Side-chain substitutions in a minibinder against a Flavobacterium DUF6265 protein

A helical binder lying across a beta sheet has to cover nonpolar side chains without leaving the polar groups between them cut off from water and unpaired. This site on a DUF6265 domain-containing protein from Flavobacterium posed that problem, with phenylalanines and aliphatic residues set among serines and asparagines, and charged residues in the adjoining loops.

The target sequence was: MRQFFLFSALSLLLFSCTNNSKNEKIKASEWLLGEWVNQSKEGIVSENWSQPNDSTLVAGSFFIKEKDTLHFENIALTEKDGELLYETTIQGQNDDKPIVFPLLSETENELVFENLQNDYPQKIKYQRNSKSVITISISGKQAKKVVSEQFKMTKIK

The starting design, a 91-residue minibinder, was: MSEEERKEAKERRWVELHEWRENYELMERLLKSGIELSAGQINFMLDLLGRFGVPEEDIQKVRESPDPAKELLELVLKEKKKAEEEIERLS

Structure prediction before any mutation:
């Protein structure tokens, strides 16, 4: 009896320590999970998020603009050593190497990532509007002006 | 290669396969949408498949098809199934 209680107490302590310190930013980002679409006269934006492991979310994204433009992206959101990193890879850009945007700020309903060394965008923001609506914003300096684009996304799965 | 390096390589492959599967899902959705894709848009998707390791022979078969959008959908579905099977094998 005493031997079982000692093992149980030790297990609880170990579990409590790991639970409180690991992957907290990824857990706080799980509202991104699902399939998201914005469809308008100007085009279609679609982004699908899933979670292959406890420290990583991944997404695919495509968009078509009215100018007959098609883009596909791979996105990885990874927590390592308490830091959340947004990595995006766009075919034909940066020699197909990922561009990294570290987390700039977070709230319960907002994630902001920034890379001031990137040409465009320099800032990427995800806002949770509801369980079924998020807003994705990209912004940055282009031709010496700050420009931004915003996509209100509705969950379809 | 060390045990730690082997584990890291397997984890990178696992994440990569999930990223590819998400893109295959999106390509499938687009190709089934009824939107008429331009030759440039089809070639863009074929170039992306090349980056995912799809053999050039399979890609060229699509480029030469009288109905490239249909052949592309079939290739995407095939590659998605392969990625899902590899994910299953590694899980």
């Amino acid at each position: 009896m005493r031997q079982f209680f000692l093992f149980s107490a030790l297990s609880l302590l170990l579990f409590s320590c790991t639970n409180n310190s690991k992957n907290e930013k990824i857990k706080a980002s799980e509202w991104l999970l699902g399939e998201w679409v914005n469809q308008s006269k100007e085009g279609i934006v679609s982004e699908n998020w899933s979670q292959p492991n406890d420290s990583t979310l991944v997404a695919g994204s495509f968009f078509i603009k009215e100018k007959d433009t098609l883009h596909f992206e791979n996105i990885a959101l990874t927590e390592k050593d308490g830091e959340l990193l947004y990595e995006t890879t766009i075919q034909g850009q940066n020699d197909d190497k990922p561009i990294v945007f570290p987390l700039l700020s977070e709230t319960e309903n907002e994630l902001v990532f920034e890379n001031l060394q990137n040409d465009y965008p320099q800032k990427i923001k995800y806002q949770r509007n509801s369980k079924s609506v998020i807003t994705i914003s990209i912004s940055g300096k282009q031709a010496k002006k700050v420009v931004s684009e915003q996509f209100k996304m509705t969950k379809i799965k | 290669m060390s045990e730690e390096e082997r584990k890291e390589a397997k984890e990178r492959r696992w994440v990569e396969l999930h990223e590819w599967r998400e893109n295959y899902e999106l390509m499938e959705r687009l190709l089934k949408s009824g939107i008429e894709l331009s030759a440039g848009q089809i070639n863009f998707m074929l170039d992306l498949l090349g980056r995912f390791g799809v053999p050039e022979e399979d890609i060229q078969k699509v480029r030469e098809s009288p109905d490239p959008a249909k052949e592309l959908l079939e290739l995407v579905l095939k590659e998605k199934k392969k990625a899902e099977e590899e994910i299953e094998r590694l899980s």

All structures and effects on binding described here were computed by a structure prediction model, and none was measured. Each variant made substitutions in the best binder so far, the working design, and was compared with it.

1. Glutamate 22, in the binder's first helix, was changed to aspartate. It had rested against target Asn48 and hydrogen-bonded to Ser50. According to the structural model, binding was essentially unaffected. Asp22 kept the hydrogen bond but lost the Asn48 contact, suggesting that a shorter acid could do much the same job. The substitution was not kept.

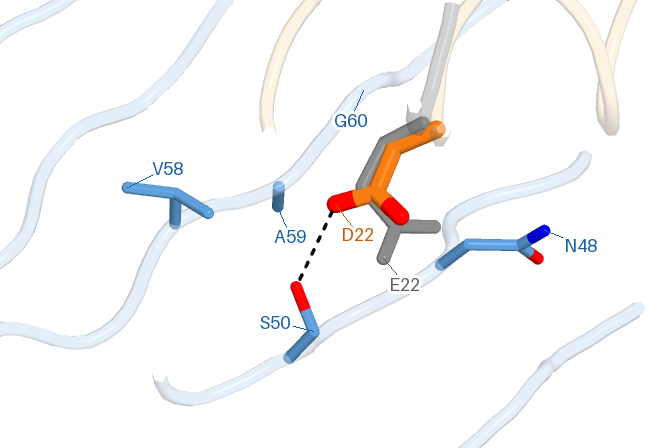
Glutamate 22 to aspartate beside target Asn48 and Ser50, with the old side chain gray, the new one orange and target residues blue. Only one of the repeated predictions is pictured each time, with dashes for its possible hydrogen bonds; the text follows the consensus of the predictions, so the two can differ.

2. Glutamine 41, which touched target Leu70 from the second helix, was changed to lysine. In this variant, predicted binding was about as strong as in the working design, which stayed unchanged. Lys41 still met Leu70, reached target Asp68 and hydrogen-bonded to the Lys67 backbone. These loop contacts may have been too exposed to water to add much.

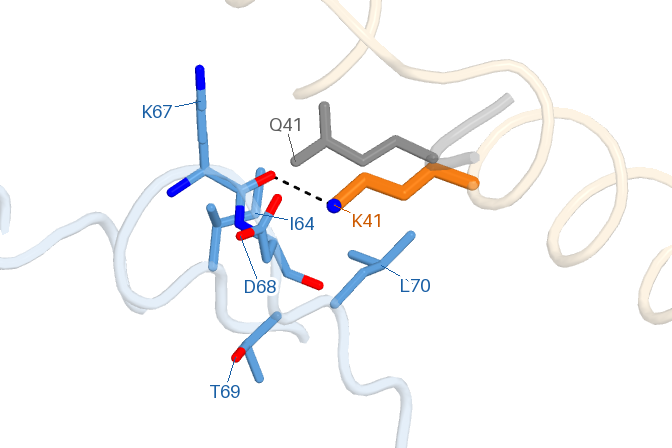
Glutamine 41 to lysine, with target Lys67, Asp68 and Leu70.

3. Leucine 30 to lysine was combined with glutamine 41 to histidine. The leucine had nestled against target Phe62, Ile64 and Leu70, and the glutamine against Leu70. Carrying both substitutions, the binder was predicted to bind far worse. The model could not place it reliably. A charge on that nonpolar patch was a plausible cause, though neither substitution was tested alone.

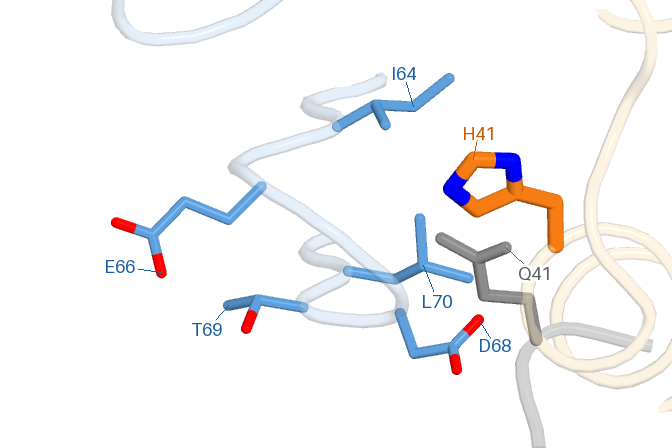
Glutamine 41 to histidine, with target Ile64, Asp68 and Leu70.

4. Glutamate 19 to isoleucine came with phenylalanine 52 to tyrosine. The glutamate had lain against target Val58, while the phenylalanine only grazed target Asn74. In a word, the prediction was better, and by a wide margin. Ile19 touched both Val58 and Asn74, and Tyr52 brushed target Gln91. A nonpolar side chain probably suited the valine better than an acid did, but the credit could not be divided. Both entered the working design.

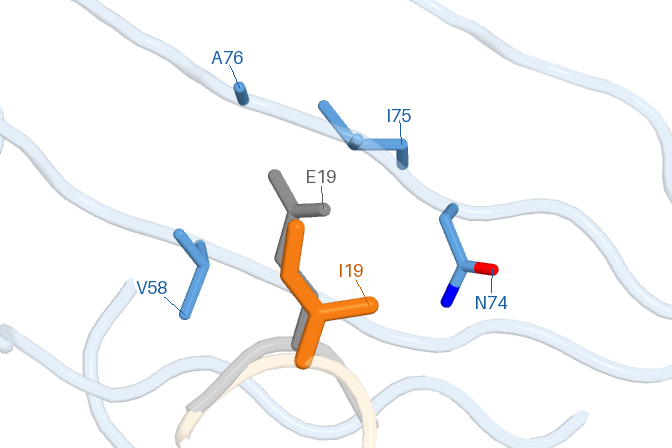
Glutamate 19 to isoleucine, with target Val58 and Asn74.

5. Glutamate 22, still hydrogen-bonded to target Ser50, was changed to arginine. The model indicated that this greatly decreased binding. Arg22 kept that bond, pressed against target Asn48 and formed a salt bridge with target Glu35. These contacts did not explain the loss; perhaps fitting a bulky, charged group there cost more than they returned.

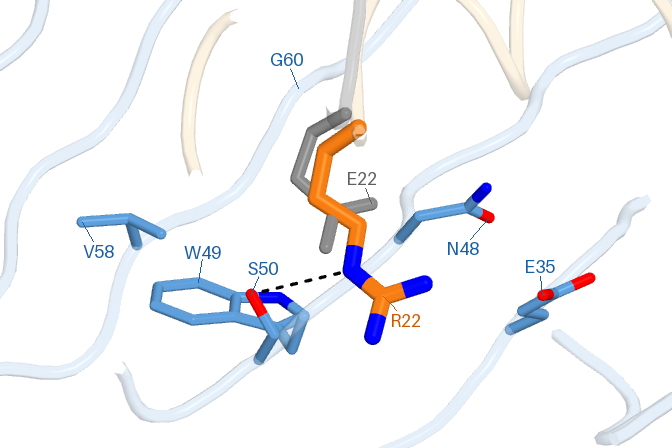
Glutamate 22 to arginine, with target Glu35, Asn48 and Ser50.

6. Leucine 30, in the first helix and now contacting target Phe62 and Ile64, was changed to methionine. In this variant, the modelled association was weaker than in the working design. Met30 touched the same residues, so the difference may have lain in the fit of a flexible chain compared with a branched one.

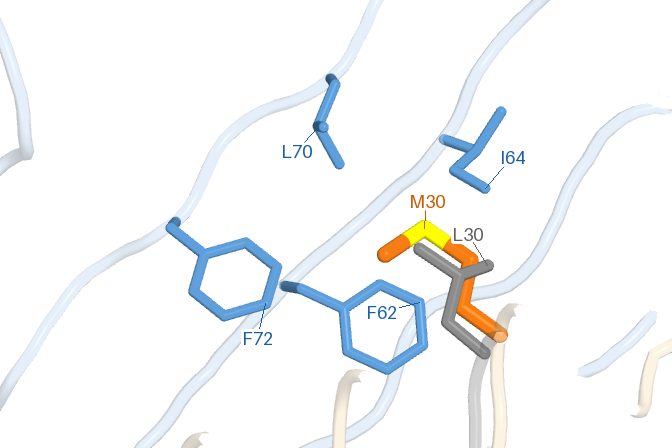
Leucine 30 to methionine, with target Phe62 and Ile64.

7. Methionine 45, in the second helix and in only light contact with target Leu70, was changed to tyrosine. With this substitution, the binder was expected to bind far worse. No dependable bound arrangement emerged. The rigid ring may have been too large for the space beside the sheet.

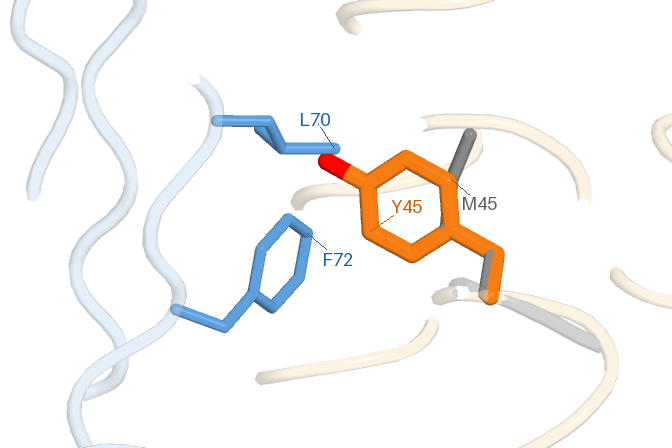
Methionine 45 to tyrosine, overlaid on the working design's pose, with target Leu70 and Phe72.

8. Leucine 30, lying against target Phe62 and Ile64, was changed to serine. The one-word summary of the prediction was worse. Ser30 retained only Phe62, and new contacts from binder Arg29 and Ile35 did not compensate. A small polar residue probably covered the nonpolar patch poorly.

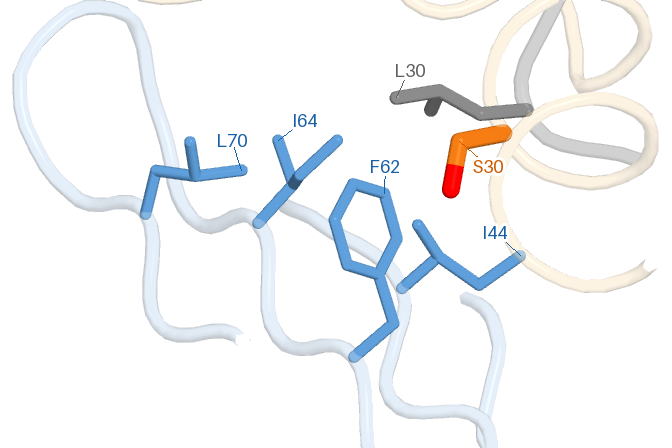
Leucine 30 to serine, with target Ile44, Phe62 and Ile64.

9. Leucine 30, with the same target partners, was changed to proline. According to the model, this decreased binding. Pro30 kept target Ile64 but lost Phe62, which binder Met45 now touched. Proline likely offered too little reach and may also have strained the helix.

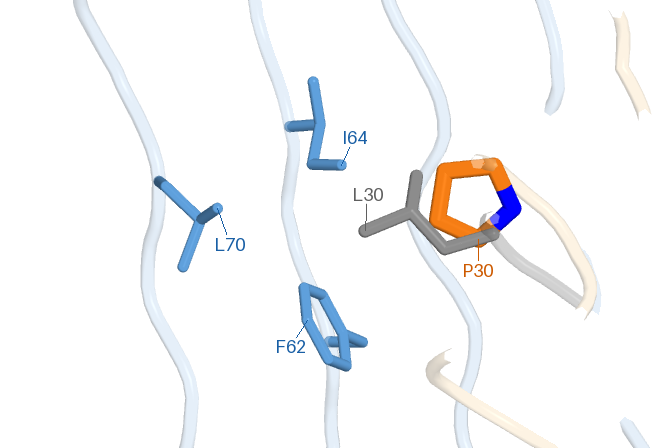
Leucine 30 to proline, with target Phe62, Ile64 and Leu70.

10. Glutamate 22, the hydrogen-bond partner of target Ser50, was changed to alanine. In this variant, predicted binding was far stronger than in the working design. Ala22 gave up Ser50 but sat against target Asn48 and hydrogen-bonded to it through its own backbone; binder Glu25 also bonded to Asn48. Taken with the aspartate and arginine results, this suggested that a small, uncharged residue let the helix settle against the sheet. Ala22 was carried forward.

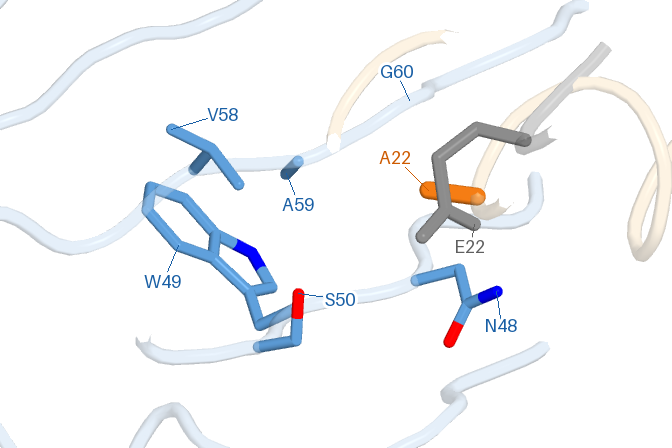
Glutamate 22 to alanine, with target Asn48, Ser50 and Gly60.

11. Histidine 18 to glutamate was paired with isoleucine 35 to valine. The histidine had leaned on target Pro52, while the isoleucine, in a binder loop, skimmed target Ile44 and Ile64. Carrying the pair, the binder bound far worse in the model. Glu18 kept Pro52 and hydrogen-bonded to target Ser50, but binder Trp14 lost its bond to the Pro52 backbone. Val35 grazed only Ile44, and contacts with target Lys67 were lost. Partly burying an acid may have been costly, although this variant could not separate the substitutions.

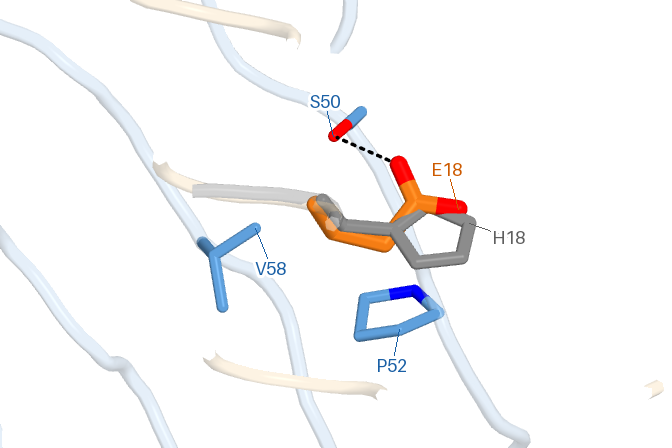
Histidine 18 to glutamate, with target Ser50 and Pro52.

12. Phenylalanine 44, in the second helix, was changed to lysine. Its ring had touched target Leu70, His71, Phe72 and Gln91. Put in a word, the computed outcome was better. Lys44 kept Leu70 and made a backbone hydrogen bond to Gln91, while binder Asn23 and Gln41 gained bonds to the target backbone at Glu73 and Lys67, respectively. Although some packing disappeared, removing the ring may have allowed both helices to seat more favorably. Lys44 joined the working design.

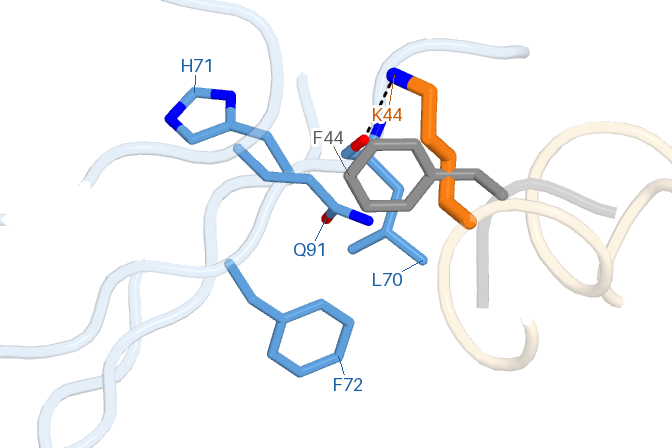
Phenylalanine 44 to lysine, with target Leu70, His71, Phe72 and Gln91.

13. Arginine 12 to lysine accompanied leucine 26 to alanine. The arginine had no lasting target contact, whereas the leucine spanned target Glu35, Asn48, Gly60, Ser61 and Phe62. The model predicted a large decrease in binding. Lys12 likewise found no steady partner, Ala26 reached only Phe62, and binder Ala22 and Asn23 lost hydrogen bonds. A gap left by the leucine was the likelier cause, though it was not isolated.

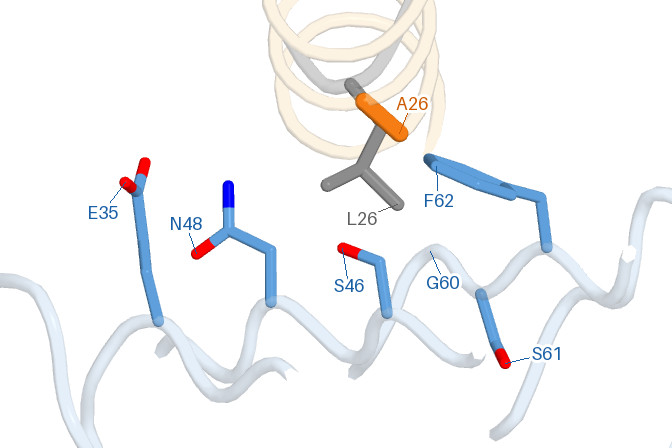
Leucine 26 to alanine, with target Glu35, Asn48, Gly60 and Phe62.

14. Isoleucine 35, in glancing contact with target Ile44, was changed to valine alone. In this variant, modelled binding was about as strong as in the working design, which retained isoleucine. Val35 made the same faint contact. This pointed to Glu18 as the problem in variant 11, although the working design had since changed.

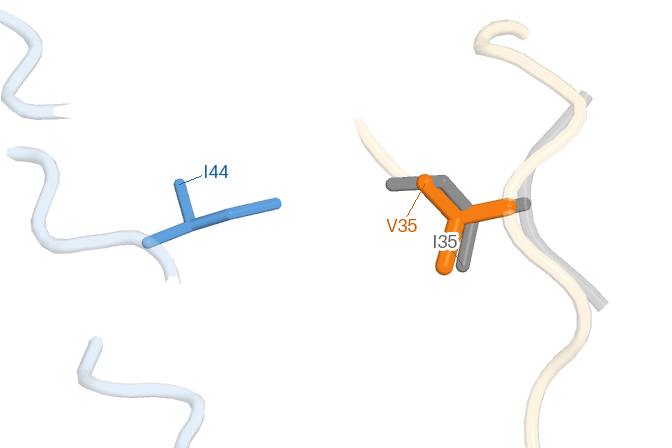
Isoleucine 35 to valine, with target Ile44.

15. Glutamate 16 to tyrosine was combined with tyrosine 52 to tryptophan. The glutamate had no persistent target partner, while Tyr52 by now touched and hydrogen-bonded to target Asn74. Carrying both, the binder was predicted to bind worse. Tyr16 made no steady contact, Trp52 merely brushed target Gln91, and binder Asn23 lost its bonds to the target backbone. Losing the hydroxyl at position 52 may have unsettled this polar network, but an effect of Tyr16 could not be excluded.

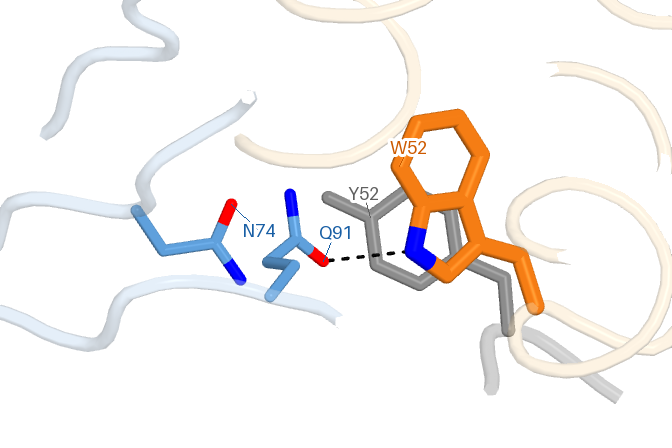
Tyrosine 52 to tryptophan, with target Asn74 and Gln91.

The best design overall was variant 12, carrying Ile19, Ala22, Lys44 and Tyr52. It was predicted to bind far better than the start, with a confidently modelled interface.

Its sequence was: MSEEERKEAKERRWVELHIWRANYELMERLLKSGIELSAGQINKMLDLLGRYGVPEEDIQKVRESPDPAKELLELVLKEKKKAEEEIERLS

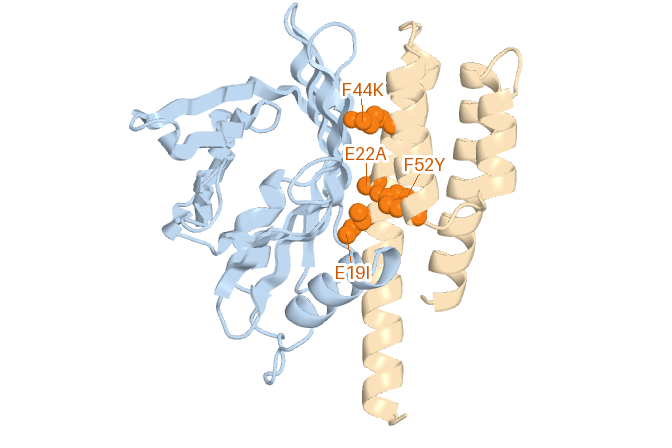
The final complex, with the target pale blue, the binder pale orange and side chains that differ from the start shown as orange spheres.

The predictions favored a first helix with nonpolar anchors: Ile19 on target Val58, Leu26 across target Gly60 and Phe62, and Leu30 on target Phe62 and Ile64. Between them, they favored a small, uncharged residue at position 22, facing target Asn48. In the best model, binder Trp14 and His18 flanked target Pro52, while binder Met27, Met45 and Leu48 covered target Phe72. Binder Asn23 and Tyr52 supplied hydrogen bonds to target Asn74, and lysine was preferred to phenylalanine at position 44.

The predictions argued against replacing binder Leu30, or introducing arginine at 22 or tyrosine at 45. Paired substitutions cautioned less directly against an acid at 18, a shortened side chain at 26 and tryptophan at 52. Suitable size and polarity appeared to matter more to predicted binding than additional contacts.